The surface this binder covered was a patch of short helices and loops on an isochorismatase-like domain-containing protein from Microbacteriaceae. It mixed leucine, tryptophan, proline and phenylalanine side chains with a few charged and polar groups.

The target sequence was: MIDIDAVAALLVVDLQTLTLANARVVPAADLLQRTNELAEAFRARGLPVVIGTSTGTPAGRNAYGAGGRQWPAEALAAPPELSLADDDVRVSRSALSLFAGTDLETMLRANHVTQVVLVGLATSFGVESTARAAYDLGFNVVVVVDAVSDMRAETHENALANVFPVIGAVATTGEVLEALPPLR

The starting design, a 91-residue minibinder, was: MIKKLSEMSEEERVESLKEILEELKEDEEATFTVEELEELLEVVKEDISNPEIYDLAIKIVIILHKRAEKSGDEESLEIASEIMSILSPPV

Predicted complex (target, then binder):
């Protein structure tokens, strides 16, 4: 059903102590469980797992005031429920997109990645920005519908229905797991 | 300590939040009542642009959220989660 390329990378967007409060559509426990399942499956196949973290907000102001917020270390930490491995790629930025100001594109190209599979927070912000950037860069994009979440159902549902199908594909965790290359 | 944060000046709030953070670090069983969480929520809404209050509020609410989660206190967990959402705009 869903097409997973021979070399796909899992991009885990902003599953951190502070950002998990934004998991108001798909609950944080489900995000973490499904992310762990996908990450284990990718690692078992030698496929890259990228752990993306935010350190704050970009410098630009918005309707709510000045930007350039930096979060304390306590906010940045991955929750203990997120299963991390030493070989995971780590990407950190103060931006929406995992590509913004990072080495992510270079790393993906060096590893011959042609497709990115996105999970995490928030569906209409960091996830969508990363999806749009990946599409612009020529990657095939998959968003895992039951492993992304948002503060608001409306923005979450809009991205899944109206944005992601135009720039990639939407699939469940189970569909992605079934479509992965066989273990060898 | 629990004279109302809402009745304090911005400078008094910074000092009070510093003391609260130290008390929370020293006593693993310390937490806020629902009323105290509602006071913190209002302070965050009013003073989010103050970088000291922003930083202290994040540190405090992460502790309170974790303790409310561990104890199964759903009402406190809900308010702490709302505070965390305000401090972490969607990214």
């Amino acid at each position: 059903m869903i097409d997973i390329d021979a070399v796909a990378a899992l991009l885990v967007v902003d599953l951190q102590t502070l950002t998990l409060a934004n998991a108001r559509v798909v609950p944080a426990a489900d995000l973490l469980q499904r992310t762990n399942e996908l990450a284990e499956a990718f690692r078992a196949r030698g496929l890259p797992v990228v752990i993306g973290t935010s350190t704050g907000t970009p410098a630009g102001r918005n309707a709510y005031g000045a930007g350039g917020r930096q979060w304390p270390a306590e906010a940045l930490a991955a929750p203990p429920e997120l299963s991390l491995a030493d070989d995971d790629v780590r990407v950190s930025r103060s931006a929406l997109s995992l590509f913004a100001g990072t080495d992510l594109e270079t790393m993906l190209r060096a590893n011959h990645v042609t497709q990115v599979v996105l999970v995490g927070l928030a569906t209409s912000f960091g996830v969508e920005s990363t999806a749009r950037a990946a599409y612009d860069l020529g990657f095939n994009v998959v968003v895992v519908v039951d492993a992304v979440s948002d503060m608001r159902a409306e923005t979450h549902e809009n991205a899944l229905a109206n944005v992601f199908p135009v720039i990639g594909a939407v699939a469940t965790t189970g569909e992605v797991l079934e479509a992965l290359p066989p273990l060898r | 300590m629990i004279k109302k944060l809402s009745e304090m000046s911005e400078e008094e709030r910074v000092e009070s939040l510093k003391e609260i953070l130290e008390e929370l670090k020293e006593d693993e069983e310390a937490t806020f009542t629902v009323e105290e969480l509602e006071e913190l929520l209002e302070v965050v809404k009013e003073d989010i642009s103050n970088p000291e209050i922003y930083d202290l509020a994040i540190k405090i609410v992460i502790i309170l959220h974790k303790r409310a989660e561990k104890s199964g206190d759903e009402e406190s967990l809900e308010i702490a989660s709302e505070i965390m959402s305000i401090l972490s705009p969607p990214v």

All structures and binding effects here were computed, so they are plausible guesses rather than measurements. Each design was made from the best one so far, which I call the reference. Mutations were always in the binder.

The first design paired K59E with E82R and was predicted to impair binding severely. Binder K59, on helix 3, had rested against target P72 and E74, while binder E82, on helix 4, had only grazed target R24. The mutant could not be placed reliably, so there were no new contacts to read. Both charge reversals could have set like charges near each other, but the damage could not be divided between them.

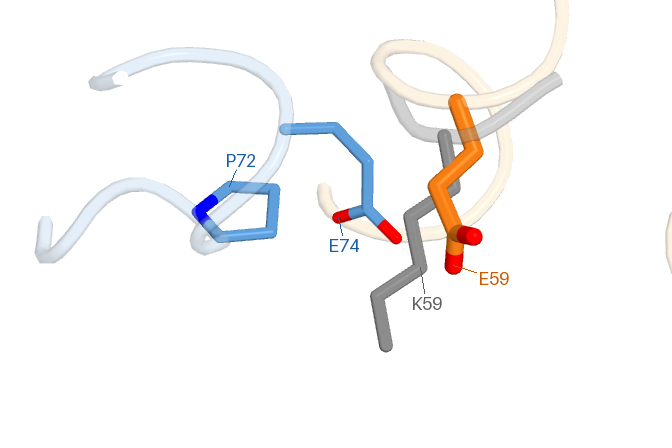
K59E is shown beside target P72 and E74, with the old side chain gray, the new one orange and target residues blue. Dashes in these pictures mark polar contacts in a single prediction; the discussion ignores those that don't recur across predictions.

S49Y with V91F came out about level with the reference in predicted binding. Binder loop position 49 traded a glancing contact with target R69 for packing against G65. At the binder's C-terminus, V91 had touched target W71 and made backbone hydrogen bonds with A122 and G126. The phenylalanine lay against target S54, W71 and L96 without those bonds, so added packing may have offset lost hydrogen bonding. Neither mutation was kept.

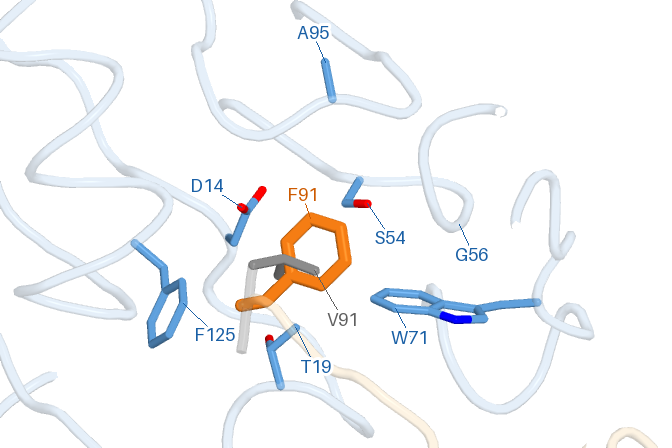
V91F is shown among target residues including S54, W71 and F125.

The modelled effect of K59D with P90S was weaker binding. The aspartate sat close to the like charge of target E74, in place of the lysine's packing. In the binder's tail, P90 had nestled against target F125 and M151, whereas serine only brushed its surroundings. Either change could have hurt, although repulsion from target E74 would fit both designs with an acid at binder position 59.

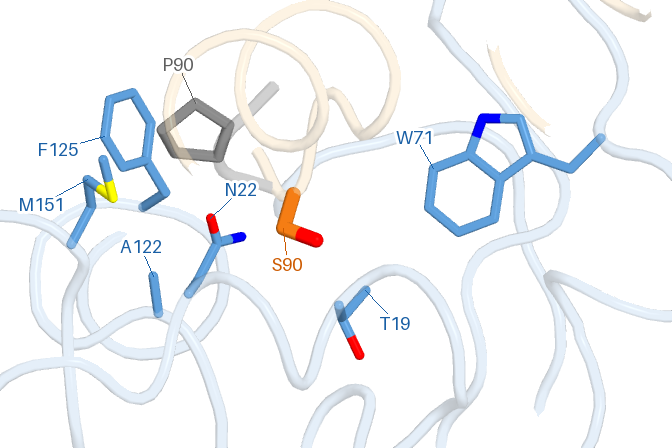
P90S is shown with nearby target residues, including W71, F125 and M151.

Compared with the reference, the design carrying D55N and I58V showed essentially no change in expected affinity. On binder helix 3, position 55 stayed at the fringe of the interface. The smaller valine still met target P72 but no longer reached L18. New contacts from binder S88 to target N22 and from binder P89 to target W71 may have compensated. The starting design remained the reference.

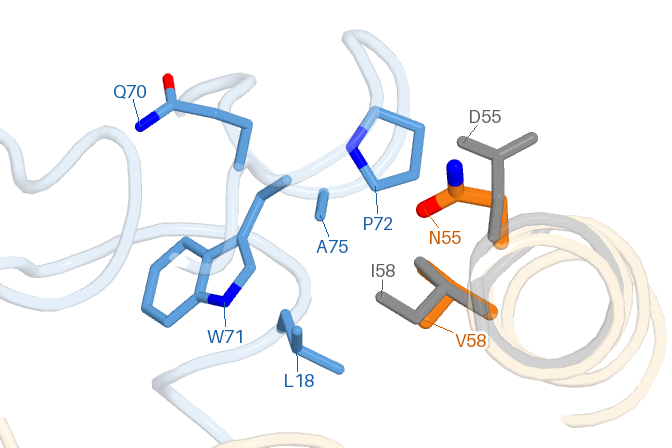
I58V and D55N are shown with target L18, Q70, W71, P72 and A75.

With I58L alone, predicted affinity diminished. Leucine met target L18 and P72 just as isoleucine had, but binder I62, one helical turn away, lost its contact with target T17. Isoleucine and valine branch at the beta carbon and leucine one carbon farther out, so the different shape may have disturbed the neighbouring packing.

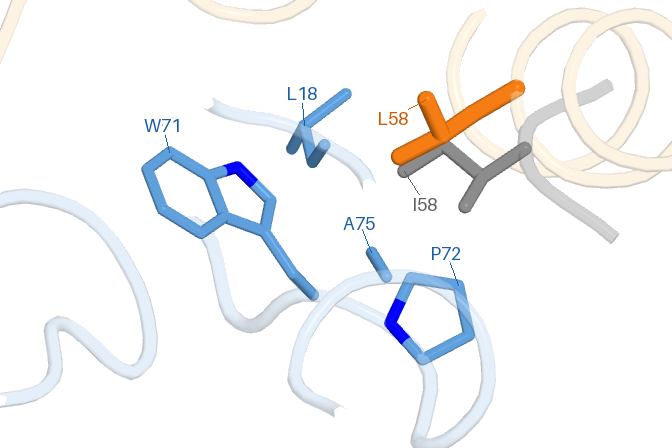
I58L is shown with target L18, W71, P72 and A75.

Swapped into the reference, P89V and P90S boosted predicted binding. Binder P89 had barely reached target N22 and T57, and the valine now sat properly against T57. The serine gave up the proline's contacts with target F125 and M151, and binder V91 lost its backbone bond to target G126. Elsewhere, binder I48 gained packing on target Y64, and binder S49 a backbone hydrogen bond to target R69. Removing two adjacent prolines probably let the tail settle differently. This design became the reference.

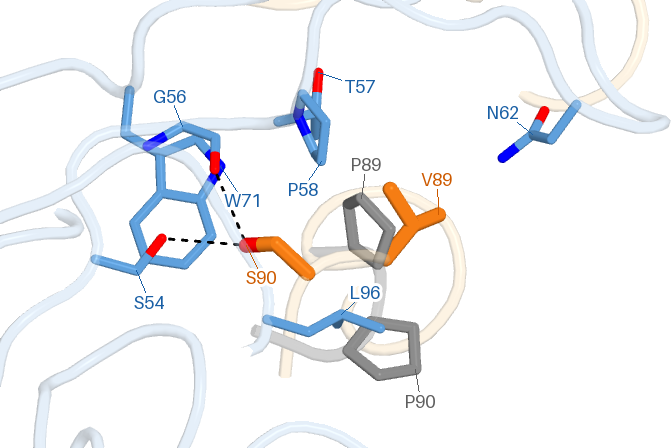
P89V and P90S are shown near target T57, W71 and L96, with the old binder laid onto the new pose.

The prediction for S49D placed it level with the new reference. Binder S49 already hydrogen-bonded to the backbone of target A66 and, through its own backbone, to target R69. Aspartate kept both bonds and added packing on A66 and a salt bridge with R69. Exposed salt bridges often barely repay the cost of shedding water, which may have applied here. The mutation was not adopted from this design.

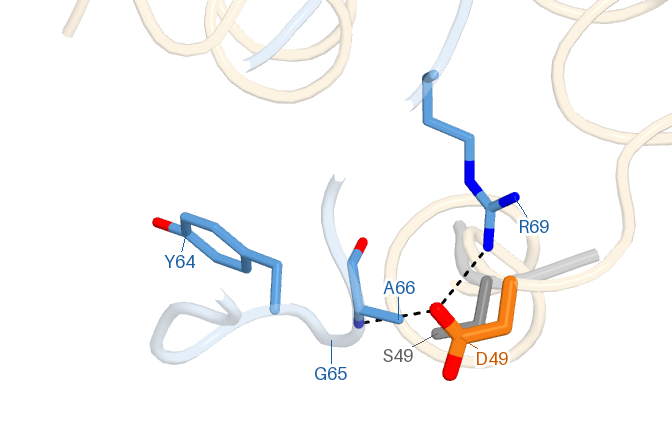
S49D is shown with target Y64, G65, A66 and R69.

S90P improved modelled engagement of the target. Where the serine had only skimmed target T57, the restored proline packed against it, although binder I48 and I86 lost contact with target Y64. Proline offers a nonpolar ring and restricts the backbone, and either could have helped the tail. This became the reference. It differed from the start only by P89V, which showed that the valine was favourable in its own right.

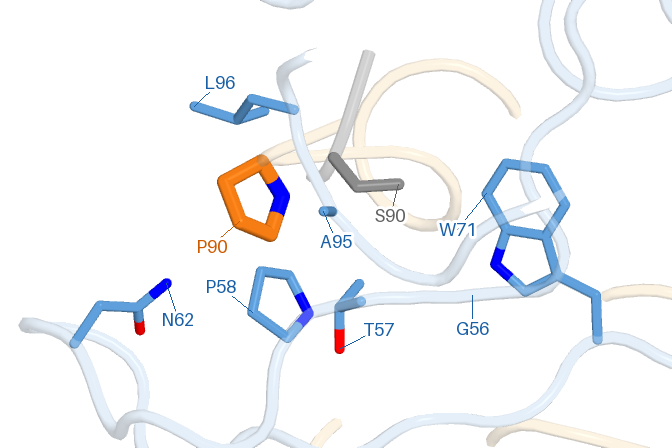
S90P is shown among target residues including T57, W71 and L96.

Against that reference, the binder carrying N50W and S88V showed a large loss of predicted affinity. Binder loop position 50 hardly touched target R69 before or after. Binder S88, on helix 4, had fitted against target L18 and W71 while hydrogen-bonding to N22. Valine kept the packing and added target T19, but had no hydroxyl for the bond. That loss was a reasonable suspect, though the bulky tryptophan could not be cleared.

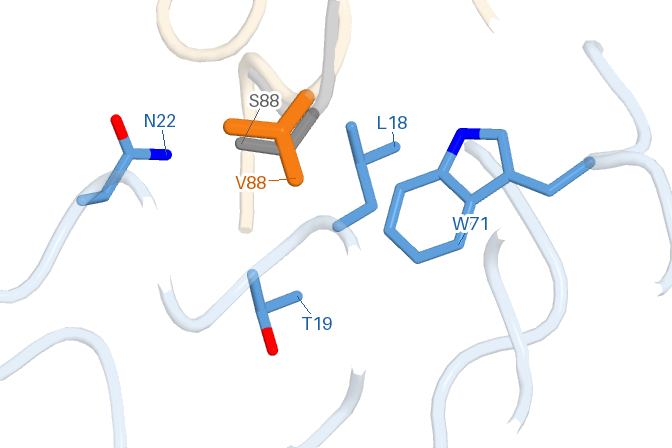
S88V is shown with target L18, T19, N22 and W71.

With Y54W, expected affinity was retained. On binder helix 3, the tyrosine had lain against target R69 and W71 and hydrogen-bonded to W71. Tryptophan lost that bond but extended the packing to target Q70. Either aromatic ring seemed able to cover this loop, and the reference kept its tyrosine.

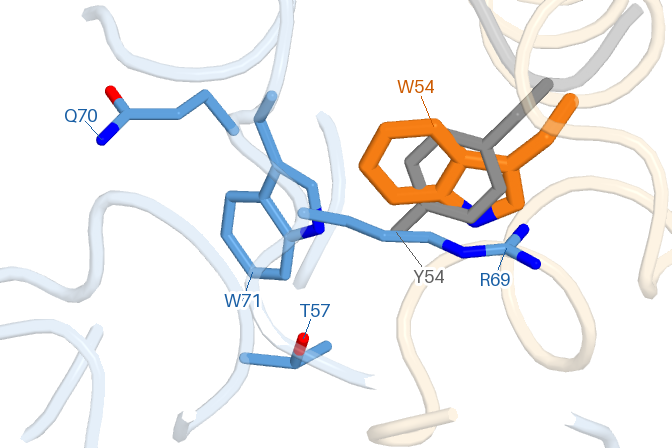
Y54W is shown with target T57, R69, Q70 and W71.

Introducing I48V and S81K did not appreciably alter computed binding. Binder position 48 bonded to target R69 through its backbone, which valine could do equally well. Position 81, on binder helix 4, went from faint contacts with target A21 and R24 to a backbone hydrogen bond with R24, without evident benefit. Neither mutation was carried forward.

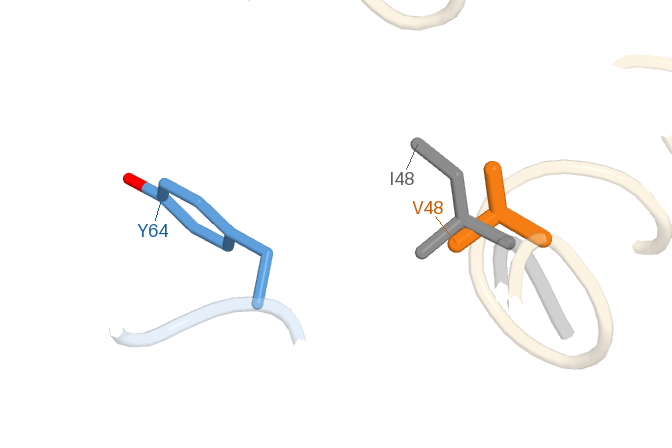
I48V is shown beside target Y64.

N50S ranked alongside the reference in predicted binding. Asparagine and serine both made only marginal contact with target R69, so this exchange of small polar residues probably had little to disturb. Binder P90 picked up a contact with target L96, but the reference stayed as it was.

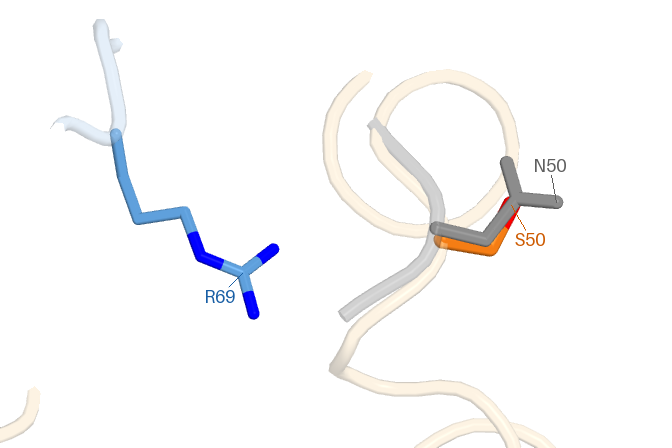
N50S is shown beside target R69.

The computed effect of I62F was a sharp reduction in binding. On binder helix 3, isoleucine had fitted among target T17, E74 and A75. Phenylalanine touched all of these plus L18, while binder K59 came away from target P72. My reading was that the ring was too large for the site and shifted the helix, despite touching more of the target itself.

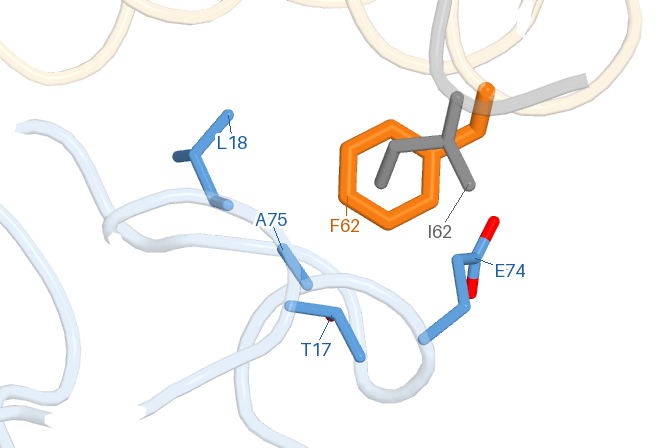
I62F is shown with target T17, L18, E74 and A75.

Relative to the reference, the design with M84Q and L87A lost predicted affinity. Both mutations lay on binder helix 4. Glutamine still reached target L18 and A21, but put a polar amide where methionine had matched those nonpolar side chains. Position 87 remained a light contact, and binder I48 lost its backbone bond to target R69. Poorer hydrophobic matching or loss of the leucine's bulk could each have contributed.

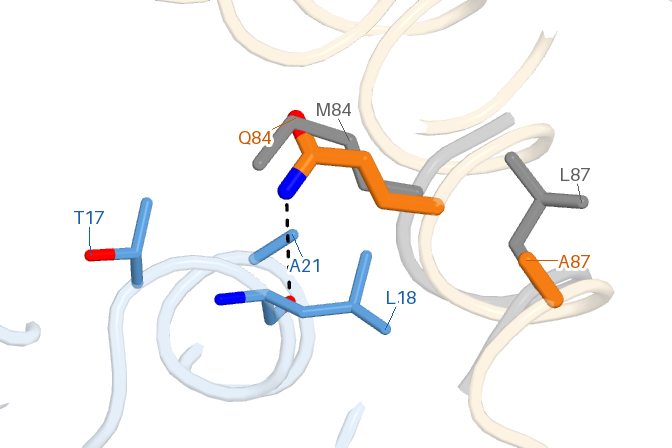
M84Q and L87A are shown with target T17, L18 and A21.

For L87E alone, expected affinity fell. Leucine had only grazed target L18 and W71, whereas glutamate packed against L18, made backbone hydrogen bonds to R69 and W71, and formed a salt bridge with R69. However, binder Y54 lost both its packing and its hydrogen bond with target W71, bonding to the backbone of target Q70 instead. The new polar contacts apparently displaced something more valuable.

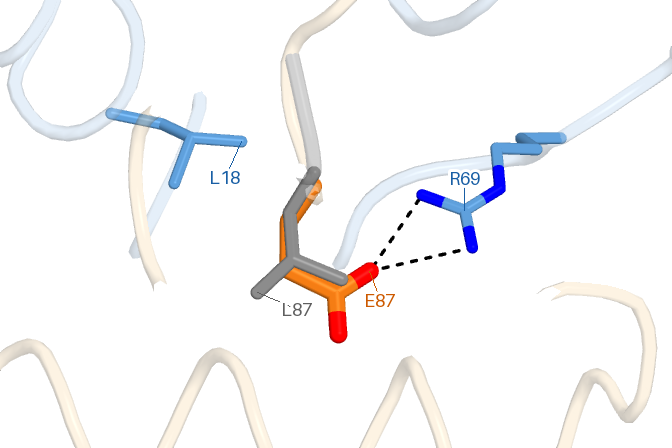
L87E is shown with target L18 and R69.

Put into the reference together, S49D and S85I strengthened predicted binding. The aspartate touched target G65, hydrogen-bonded to the A66 backbone and formed a salt bridge with R69. On binder helix 4, S85 had hydrogen-bonded to target N22 and the A21 backbone. Isoleucine replaced those bonds with packing across target A21, N22, R24 and M151. In the tail, binder P90 gained target L96, and binder V91 regained its backbone bond with target G126. Since S49D had been neutral on an earlier reference, the isoleucine's broader nonpolar surface was a plausible cause, but it was never tested alone. Both mutations were carried forward.

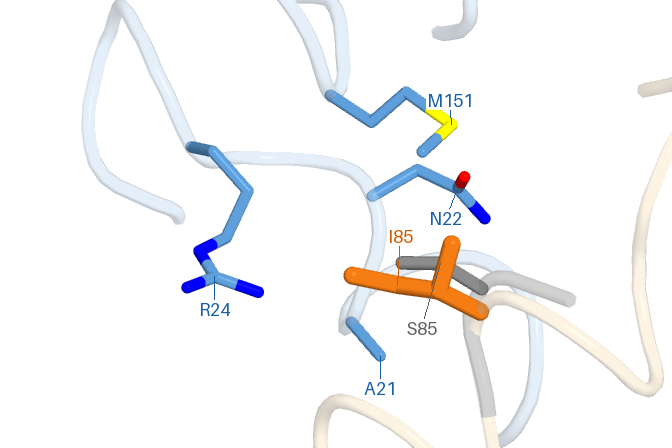
S85I is shown with target A21, N22, R24 and M151.

I48L with D55S was predicted to bind about as well as this reference. Leucine kept the isoleucine's packing on target R69 and added a backbone hydrogen bond to it, while binder position 55 still scarcely reached target P72. Binder I58 gained contact with target L18, and binder V89 with target M151. The contacts did not explain why these additions brought no gain, and neither mutation was kept.

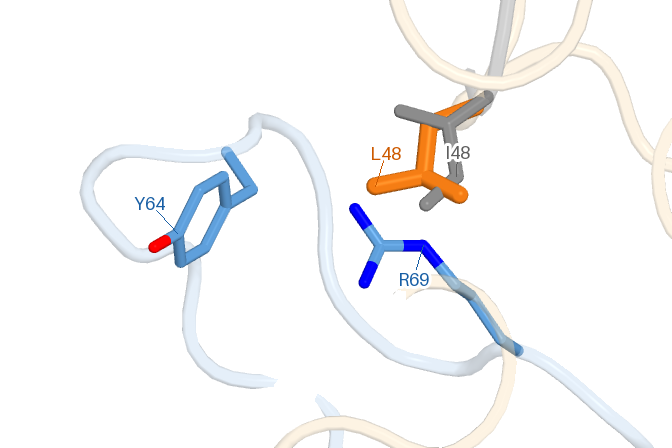
I48L is shown with target Y64 and R69.

The best design overall carried S49D, S85I and P89V. It was predicted to bind far better than the start, and its interface was modelled with confidence.

Its sequence was: MIKKLSEMSEEERVESLKEILEELKEDEEATFTVEELEELLEVVKEDIDNPEIYDLAIKIVIILHKRAEKSGDEESLEIASEIMIILSVPV

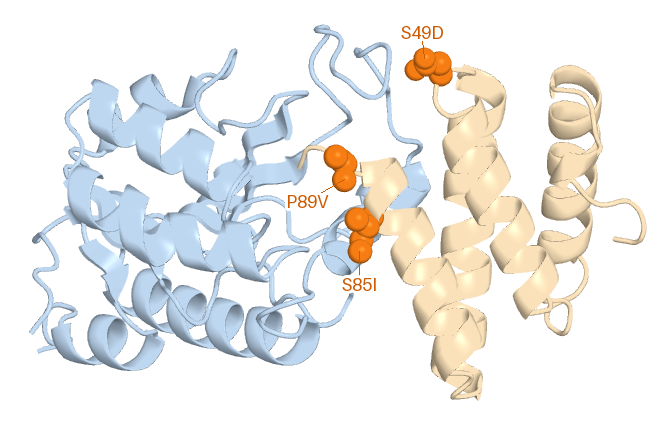
The whole final complex is shown with the target pale blue, the binder pale orange and the side chains changed by S49D, S85I and P89V as orange spheres.

For this target, the predictions favoured well-fitted nonpolar side chains on two binder helices, supported by a few polar contacts. On helix 3, that meant an aromatic residue at 54 against target R69 and W71, a beta-branched residue at 58 against target P72, lysine at 59 beside target E74, and isoleucine at 62 among target T17, E74 and A75. On helix 4, the preferred design had methionine at 84 and isoleucine at 85 around target A21, serine at 88 bonding to target N22, and glutamate at 78 pairing with target R24. The binder's tail did best with V89, P90 and V91, together covering target T57, W71, L96 and F125 and bonding to the G126 backbone. Aspartate at binder position 49 suited target R69 without helping alone, and binder positions 48, 50 and 55 tolerated modest substitutions.

The predictions argued against leucine at binder position 58, a bulky ring at 62, glutamate at 87 and serine in place of proline at 90. Acids at 59, glutamine at 84 and valine at 88 also looked unfavourable, though each was seen only alongside another mutation. Extra contacts alone were a poor guide to predicted binding, particularly when they came at the cost of packing on target W71 or P72.